Side-chain substitutions in a nanobody against an XRE family regulator

The target is an XRE family transcriptional regulator from Comamonadaceae.

Target sequence: MESTPTTATKKVAADRHPLAVAFGEYLKTIRKDSDKSQAELAFDASMDRTYVSLLERGLSAPTLLVLDSLAKALGMTMTELMAGFEAQLPKNLRRTSVKRRINEASLAKTGADRPQGNRRSPLR

Starting nanobody, numbered sequentially like the target: QLQLVESGGGLVQAGGSMRLSCAASRNFFNFIVGWHRQAPGKQRELVAKIFRDKTSYADSVKGRFTISRDNTKNTVYLQMNSLKVEDTAVYYCAAFDRATNAYYWGQGTQVTVSS

Co-folded model of the target and the binder:
Amino acid sequence: MESTPTTATKKVAADRHPLAVAFGEYLKTIRKDSDKSQAELAFDASMDRTYVSLLERGLSAPTLLVLDSLAKALGMTMTELMAGFEAQLPKNLRRTSVKRRINEASLAKTGADRPQGNRRSPLR
Amino acid sequence: QLQLVESGGGLVQAGGSMRLSCAASRNFFNFIVGWHRQAPGKQRELVAKIFRDKTSYADSVKGRFTISRDNTKNTVYLQMNSLKVEDTAVYYCAAFDRATNAYYWGQGTQVTVSS
Repeated sequence: MESTPTTATKKVAADRHPLAVAFGEYLKTIRKDSDKSQAELAFDASMDRTYVSLLERGLSAPTLLVLDSLAKALGMTMTELMAGFEAQLPKNLRRTSVKRRINEASLAKTGADRPQGNRRSPLR
Repeated sequence: QLQLVESGGGLVQAGGSMRLSCAASRNFFNFIVGWHRQAPGKQRELVAKIFRDKTSYADSVKGRFTISRDNTKNTVYLQMNSLKVEDTAVYYCAAFDRATNAYYWGQGTQVTVSS
């Protein structure tokens, strides 16, 4: 008598990083444009099938080595892969003036001289 | 199910040649077939792939390795020329059926390139 109450069937709300979610959606798009299943992409990248699924669902963020393997499997350089990702990022994740601000901020050193120390959200 | 058996591995001097074979238990002409390799302490990598008459290679082996198939023998080959010590690895034959998304792997064959 198998009466397992499905008390744990509701999906856990994902504490997924927005960039990992965005990359997963991008990867799914370019994989489909290449006419590859998740299993075929995994074969070409020499990865587990389930790992490609985790990436596309934003449940894992790729390392540099994984990005390199994915780029090769998709017939592109890592530069092309990442440029395509950035070009289609949602508006709230895009940066618009990075190079100008970096040059001026590094010369001024204004944010690093206070004992504010390690900021909780250091990302911009 | 599909069974894959690799053969042809062993010890070879640098600069030498070796041919690996992957024999299938039944016809796999419509499968993607590839050779993957894993050196000690390294990530496994796809080395060569064949689908029908299309082939592709990892940059590290282009010009030295050739993948081919003989459909009358249900066998895929990897001809490895100008072998280097860095080619030392376990080589795995793998087949992928695009119709079912099923994977099949051989048990691997050791290739050791001595200087």

All structures and binding outcomes here are computed predictions, and none comes from an experiment.

1. Is predicted binding tighter or looser after A94F, which replaces a binder CDR3 alanine resting against target Phe43? Much looser. The candidate has no reliable placement on the target, probably because a phenyl ring cannot fit where a methyl group sat. The starting design remains the parent, the best design so far, on which each candidate is built.

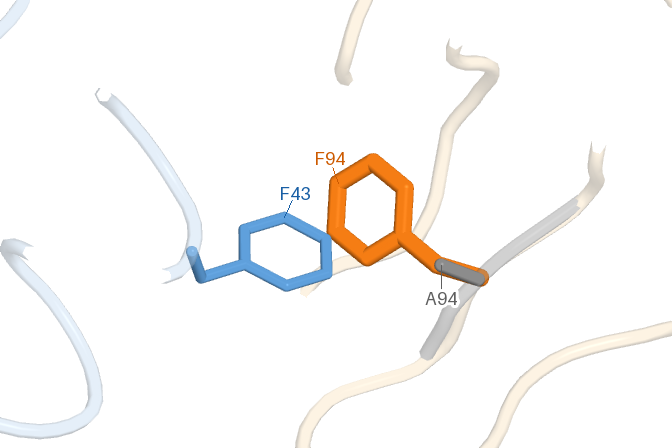
A94F overlaid on the parent's pose near target Phe43, with the old side chain gray, the new one orange and target residues blue. Dashes in these pictures mark polar contacts in a single prediction; the text counts only contacts that most of the models share.

2. Binder Gly34, in CDR1, only grazes target Phe43. Would a G34D variant lose grip? Yes, its modelled grip loosens sharply, and no convincing complex forms. Aspartate likely brings unwelcome bulk and charge beside the aromatic ring. Glycine stays.

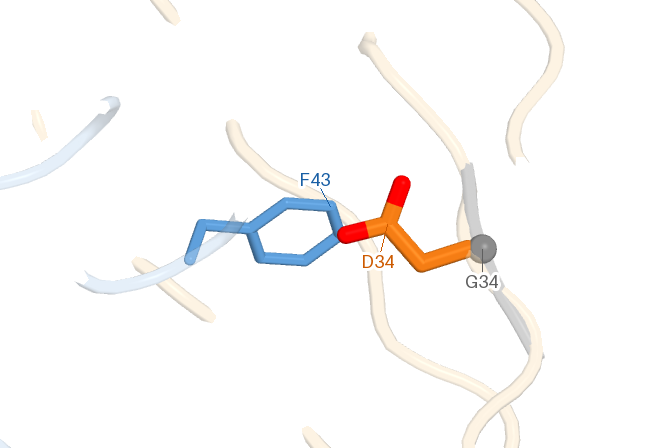
G34D overlaid on the parent's pose, beside target Phe43.

3. Binder Ala94 touches target Phe43, while binder Tyr103 lies against target Ala42 and Phe43 and hydrogen-bonds to the target backbone at Ala39 and Phe43. How does A94W/Y103V change predicted affinity? It falls steeply, leaving the binding mode uncertain and the parent in place. Tryptophan may crowd Phe43, but the effects of the two substitutions cannot be separated.

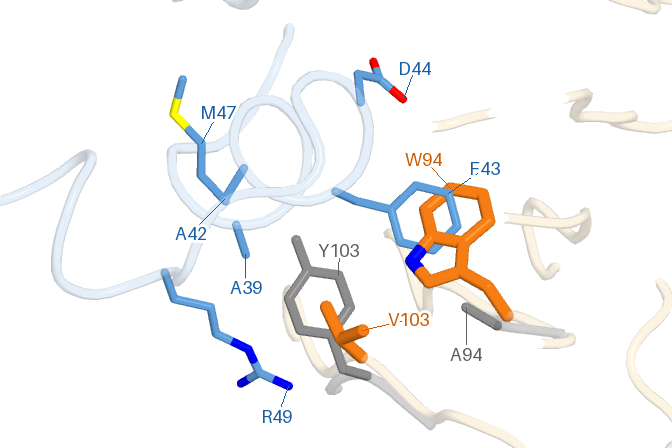
A94W/Y103V on the parent's pose, among target residues including Ala39, Ala42 and Phe43.

4. Is predicted binding preserved, improved or reduced by A102Q, at a binder CDR3 alanine that just brushes target Arg49? Preserved. Glutamine finds no lasting partner, and binder Asn101 loses its backbone hydrogen bond to target Arg49. Position 102 seems peripheral, and the substitution is not kept.

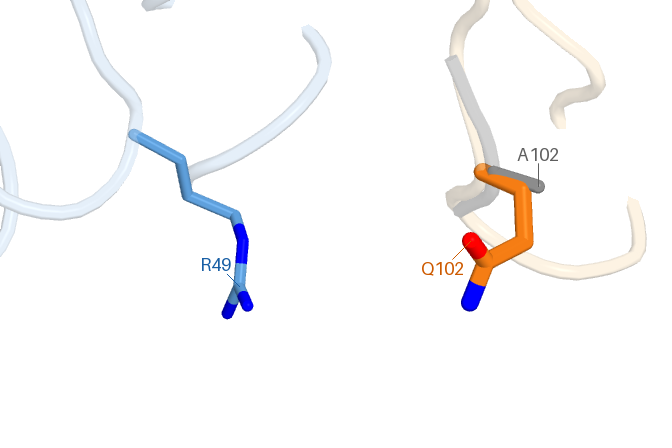
A102Q beside target Arg49.

5. Binder Lys49, in CDR2, forms a salt bridge with target Asp44, close to the similarly charged target Lys36. Should K49F improve, impair or maintain binding? It is predicted to impair it, and the candidate cannot be placed with confidence. Losing the charge that pairs with Asp44 is a plausible cause. The parent stands.

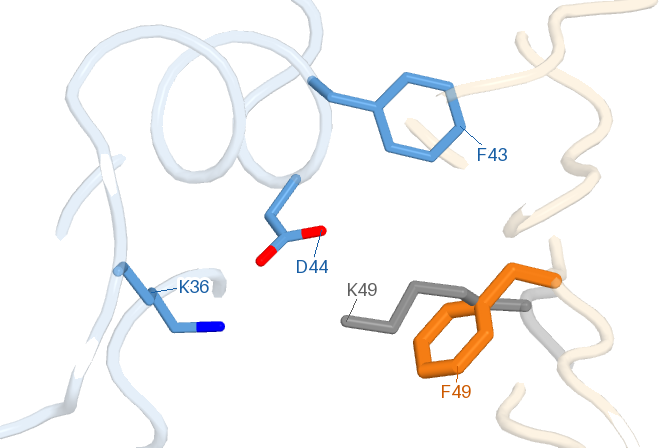
K49F with target Lys36, Phe43 and Asp44.

6. Binder Asn101, in CDR3, hydrogen-bonds to target Ser37, touches target Ala39 and makes a backbone hydrogen bond to target Arg49. Tighter or looser binding after N101D? Tighter, by prediction. Aspartate makes the same contacts, so these do not explain the gain, although its negative charge may suit the nearby target arginine. This candidate becomes the parent.

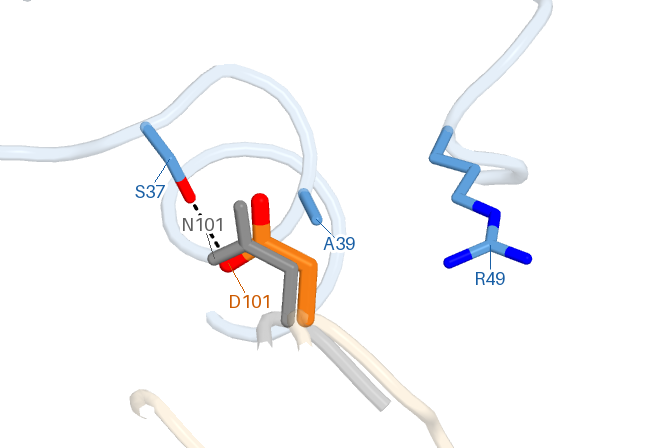
N101D with target Ser37, Ala39 and Arg49.

7. Would the new parent lose grip with A94Y, at the binder alanine that meets target Phe43? Yes, its computed grip weakens greatly, and no dependable pose emerges. Tyrosine fares as phenylalanine did, which suggests there is too little room for a ring. Alanine is retained.

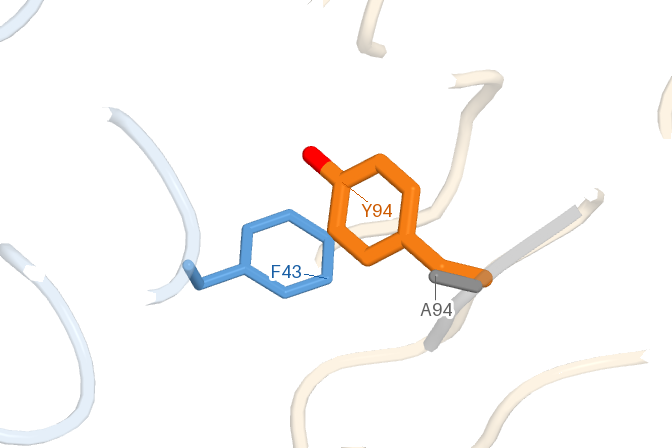
A94Y overlaid on the parent's pose, next to target Phe43.

8. Binder Arg98, in CDR3, forms salt bridges with target Asp35 and Glu40, hydrogen-bonding to the backbone of the first and leaning on the second. What does R98S do to predicted affinity? It falls. Serine makes no stable contact, and binder Asp101 loses its packing against target Ala39 and its backbone bond to target Arg49. Arginine, which stays, probably both matches this acidic patch and steadies the loop.

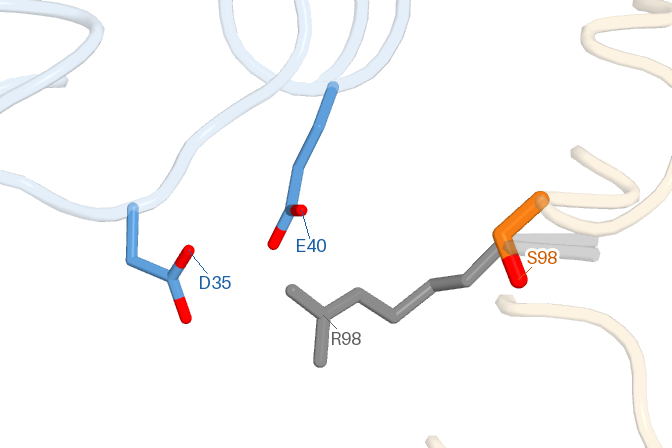
R98S with target Asp35 and Glu40.

9. In this parent, binder Lys49 pairs with target Asp44, sits near target Lys36 and also touches target Phe43. Is modelled binding preserved, improved or reduced following K49Y? Reduced, so lysine stays. Tyrosine holds no steady contact, and binder Asp101 again loses its contacts with target Ala39 and Arg49. A new salt bridge from binder Arg44 to target Asp48 apparently does not compensate.

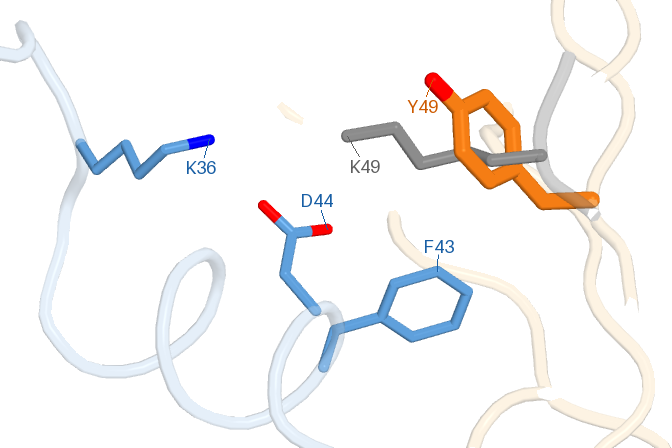
K49Y with target Lys36, Phe43 and Asp44.

10. Binder Phe96, in CDR3, covers target Ala39, Glu40 and Phe43, while binder Asp101 engages target Ser37, Ala39 and Arg49. Is F96Y/D101F likely to improve, impair or maintain binding? The prediction is a severe impairment, and the pair is dropped. Tyr96 keeps the packing and adds a hydrogen bond to target Ser37, but Phe101 disengages and binder Arg98 loses its bond to the backbone of target Asp35. The lost Asp101 contacts may matter, though neither substitution is tested alone.

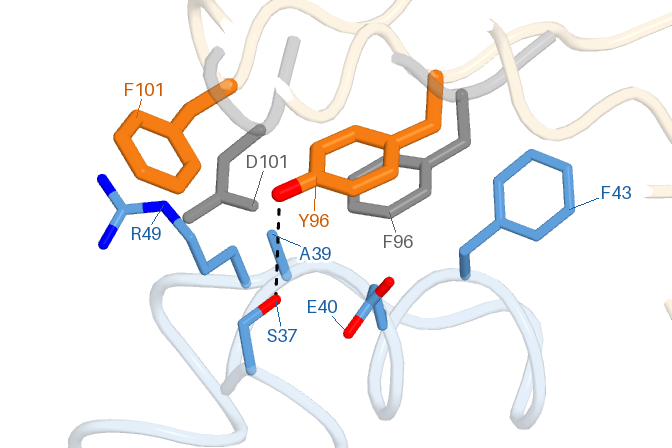
F96Y/D101F with target Ser37, Ala39, Glu40, Phe43 and Arg49.

11. Binder Lys49 bridges to target Asp44 beside target Lys36 and Phe43, whereas its CDR2 neighbor Phe51 has no persistent contact. Tighter or looser after K49R/F51Y? Predicted binding is tighter, and both substitutions enter the parent. The binder's new Arg49 forms salt bridges with target Glu40 and Asp44 and rests on the latter, still near target Lys36. Tyr51 finds no steady partner, and binder Arg44 loses a hydrogen bond to the backbone of target Ser46. Arginine's broad charged tip spanning both acids is an attractive explanation, but a contribution from Tyr51 cannot be excluded.

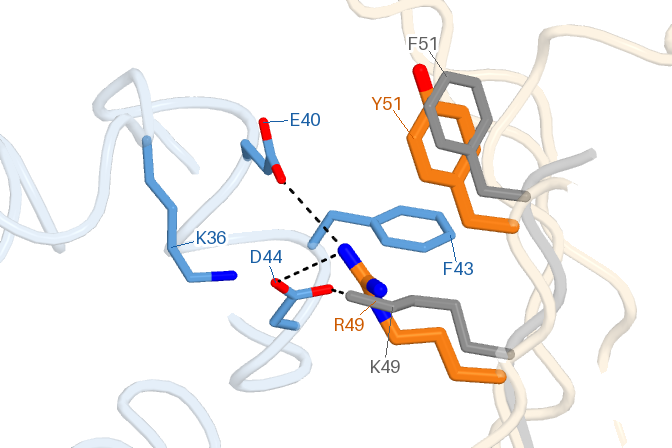
K49R/F51Y with target Lys36, Glu40, Phe43 and Asp44.

12. Binder Asp101 contacts target Ser37, Ala39 and Arg49, and binder Tyr103 lies along target Ala39, Ala42 and Phe43. Would D101G/Y103E lose grip? Yes, the expected grip is far weaker, with no credible pose, so neither substitution is kept. Glycine may slacken the loop, and glutamate may put charge against a nonpolar surface. Either or both could be responsible.

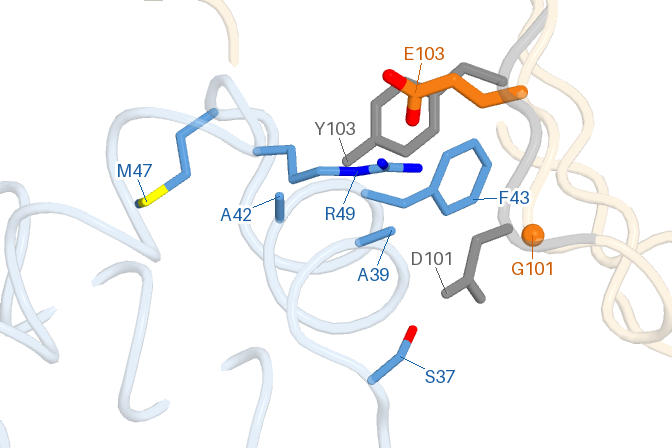
D101G/Y103E on the parent's pose, with target residues including Ser37, Ala39, Phe43 and Arg49.

13. How does predicted affinity respond to A94Y/R98N, which changes the binder alanine against target Phe43 and the arginine spanning target Asp35 and Glu40? It drops sharply, and the complex is left unresolved. A94Y was very costly alone in an earlier parent and could suffice here, so the share due to asparagine is unknown. The parent is unchanged.

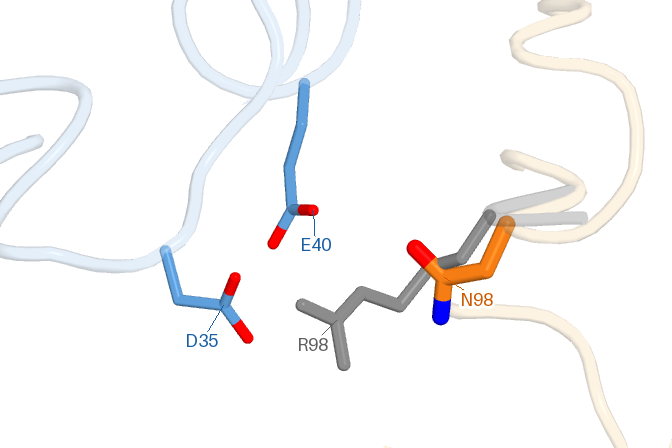
R98N on the parent's pose, with target Asp35 and Glu40.

14. In the binder's CDR1, Ile32 sits against target Glu40 and Phe43, and Gly34 scarcely reaches that same Phe43. Is computed binding preserved, improved or reduced by I32F/G34W? Greatly reduced, with no trustworthy placement, and the pair is set aside. The larger side chains probably overfill the space around Phe43, though the blame cannot be divided.

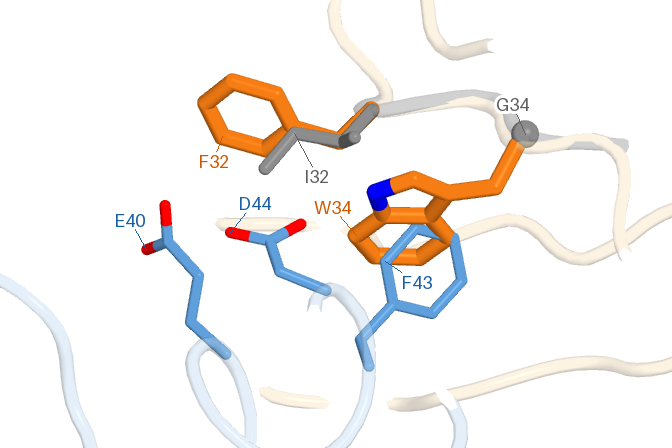
I32F/G34W on the parent's pose, with target Glu40, Phe43 and Asp44.

15. Binder Tyr103 touches target Ala39, Ala42 and Phe43 and hydrogen-bonds to the target backbone at Ala39 and Phe43. Should Y103S improve, impair or maintain binding? It is predicted to improve it, and this candidate becomes the parent. Serine retains only the packing against target Phe43, so the contacts do not account for the gain. Perhaps a small, neutral residue lets CDR3 settle with less strain.

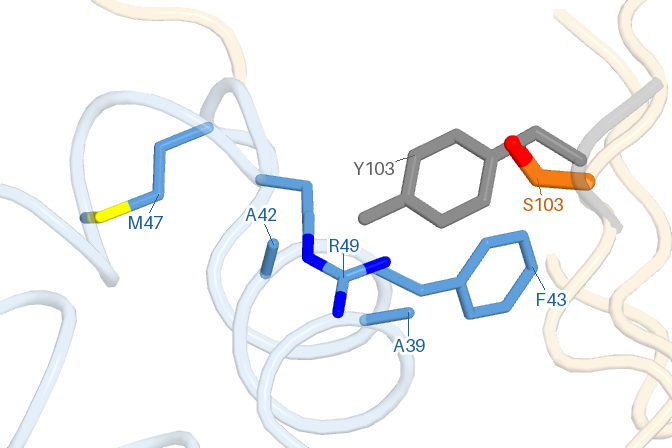
Y103S with target Ala39, Ala42, Phe43, Met47 and Arg49.

16. Tighter or looser after R98Y, at the binder arginine that pairs with target Asp35 and Glu40? Modelled binding is looser, so arginine stays. Tyrosine rests on Glu40 and hydrogen-bonds to it, but forms no salt bridges and lets go of Asp35. As with serine, the missing positive charge is the likely cost.

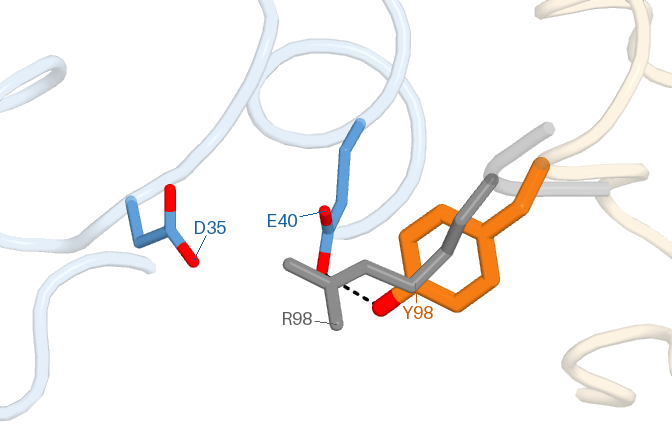
R98Y with target Asp35 and Glu40.

The best design overall is candidate 15, which carries K49R/F51Y/N101D/Y103S and is predicted to bind far better than the start.

Its sequence: QLQLVESGGGLVQAGGSMRLSCAASRNFFNFIVGWHRQAPGKQRELVARIYRDKTSYADSVKGRFTISRDNTKNTVYLQMNSLKVEDTAVYYCAAFDRATDASYWGQGTQVTVSS

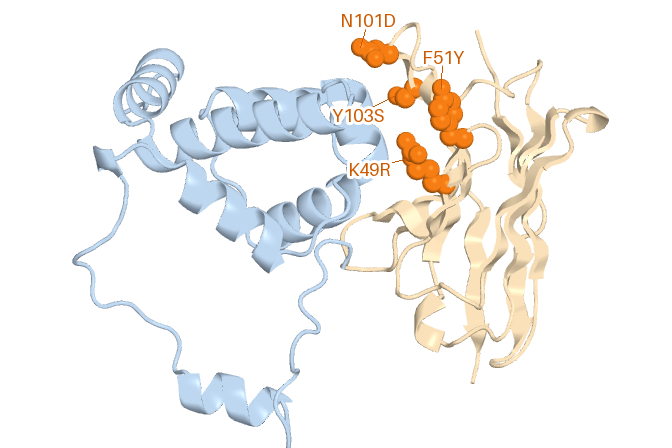
The final complex, with the target pale blue, the binder pale orange and the side chains that differ from the start as orange spheres.

The predictions favor a binder that fits closely around Phe43 on the target's helix. Binder Ile32, Ala94 and Phe96 supply nonpolar packing there, with a glycine close by at position 34. At binder position 103, serine is preferred to tyrosine despite touching less of the target. In the final model, the binder's framework extends the interface through positions that were never varied: His36 meets target Ser46, Gln43 meets target Ser69, and Leu46 meets target Asp44.

Around that core, the predictions favor long, positive side chains facing the target's acids: binder Arg98 for Asp35 and Glu40, and binder Arg49, tested only together with Tyr51, for Glu40 and Asp44. Binder position 101 does best with a short, hydrogen-bonding aspartate beside target Ser37. The changes they advise against in the binder are aromatic rings at 94, aspartate and probably bulk at 34, and uncharged replacements at 49 or 98.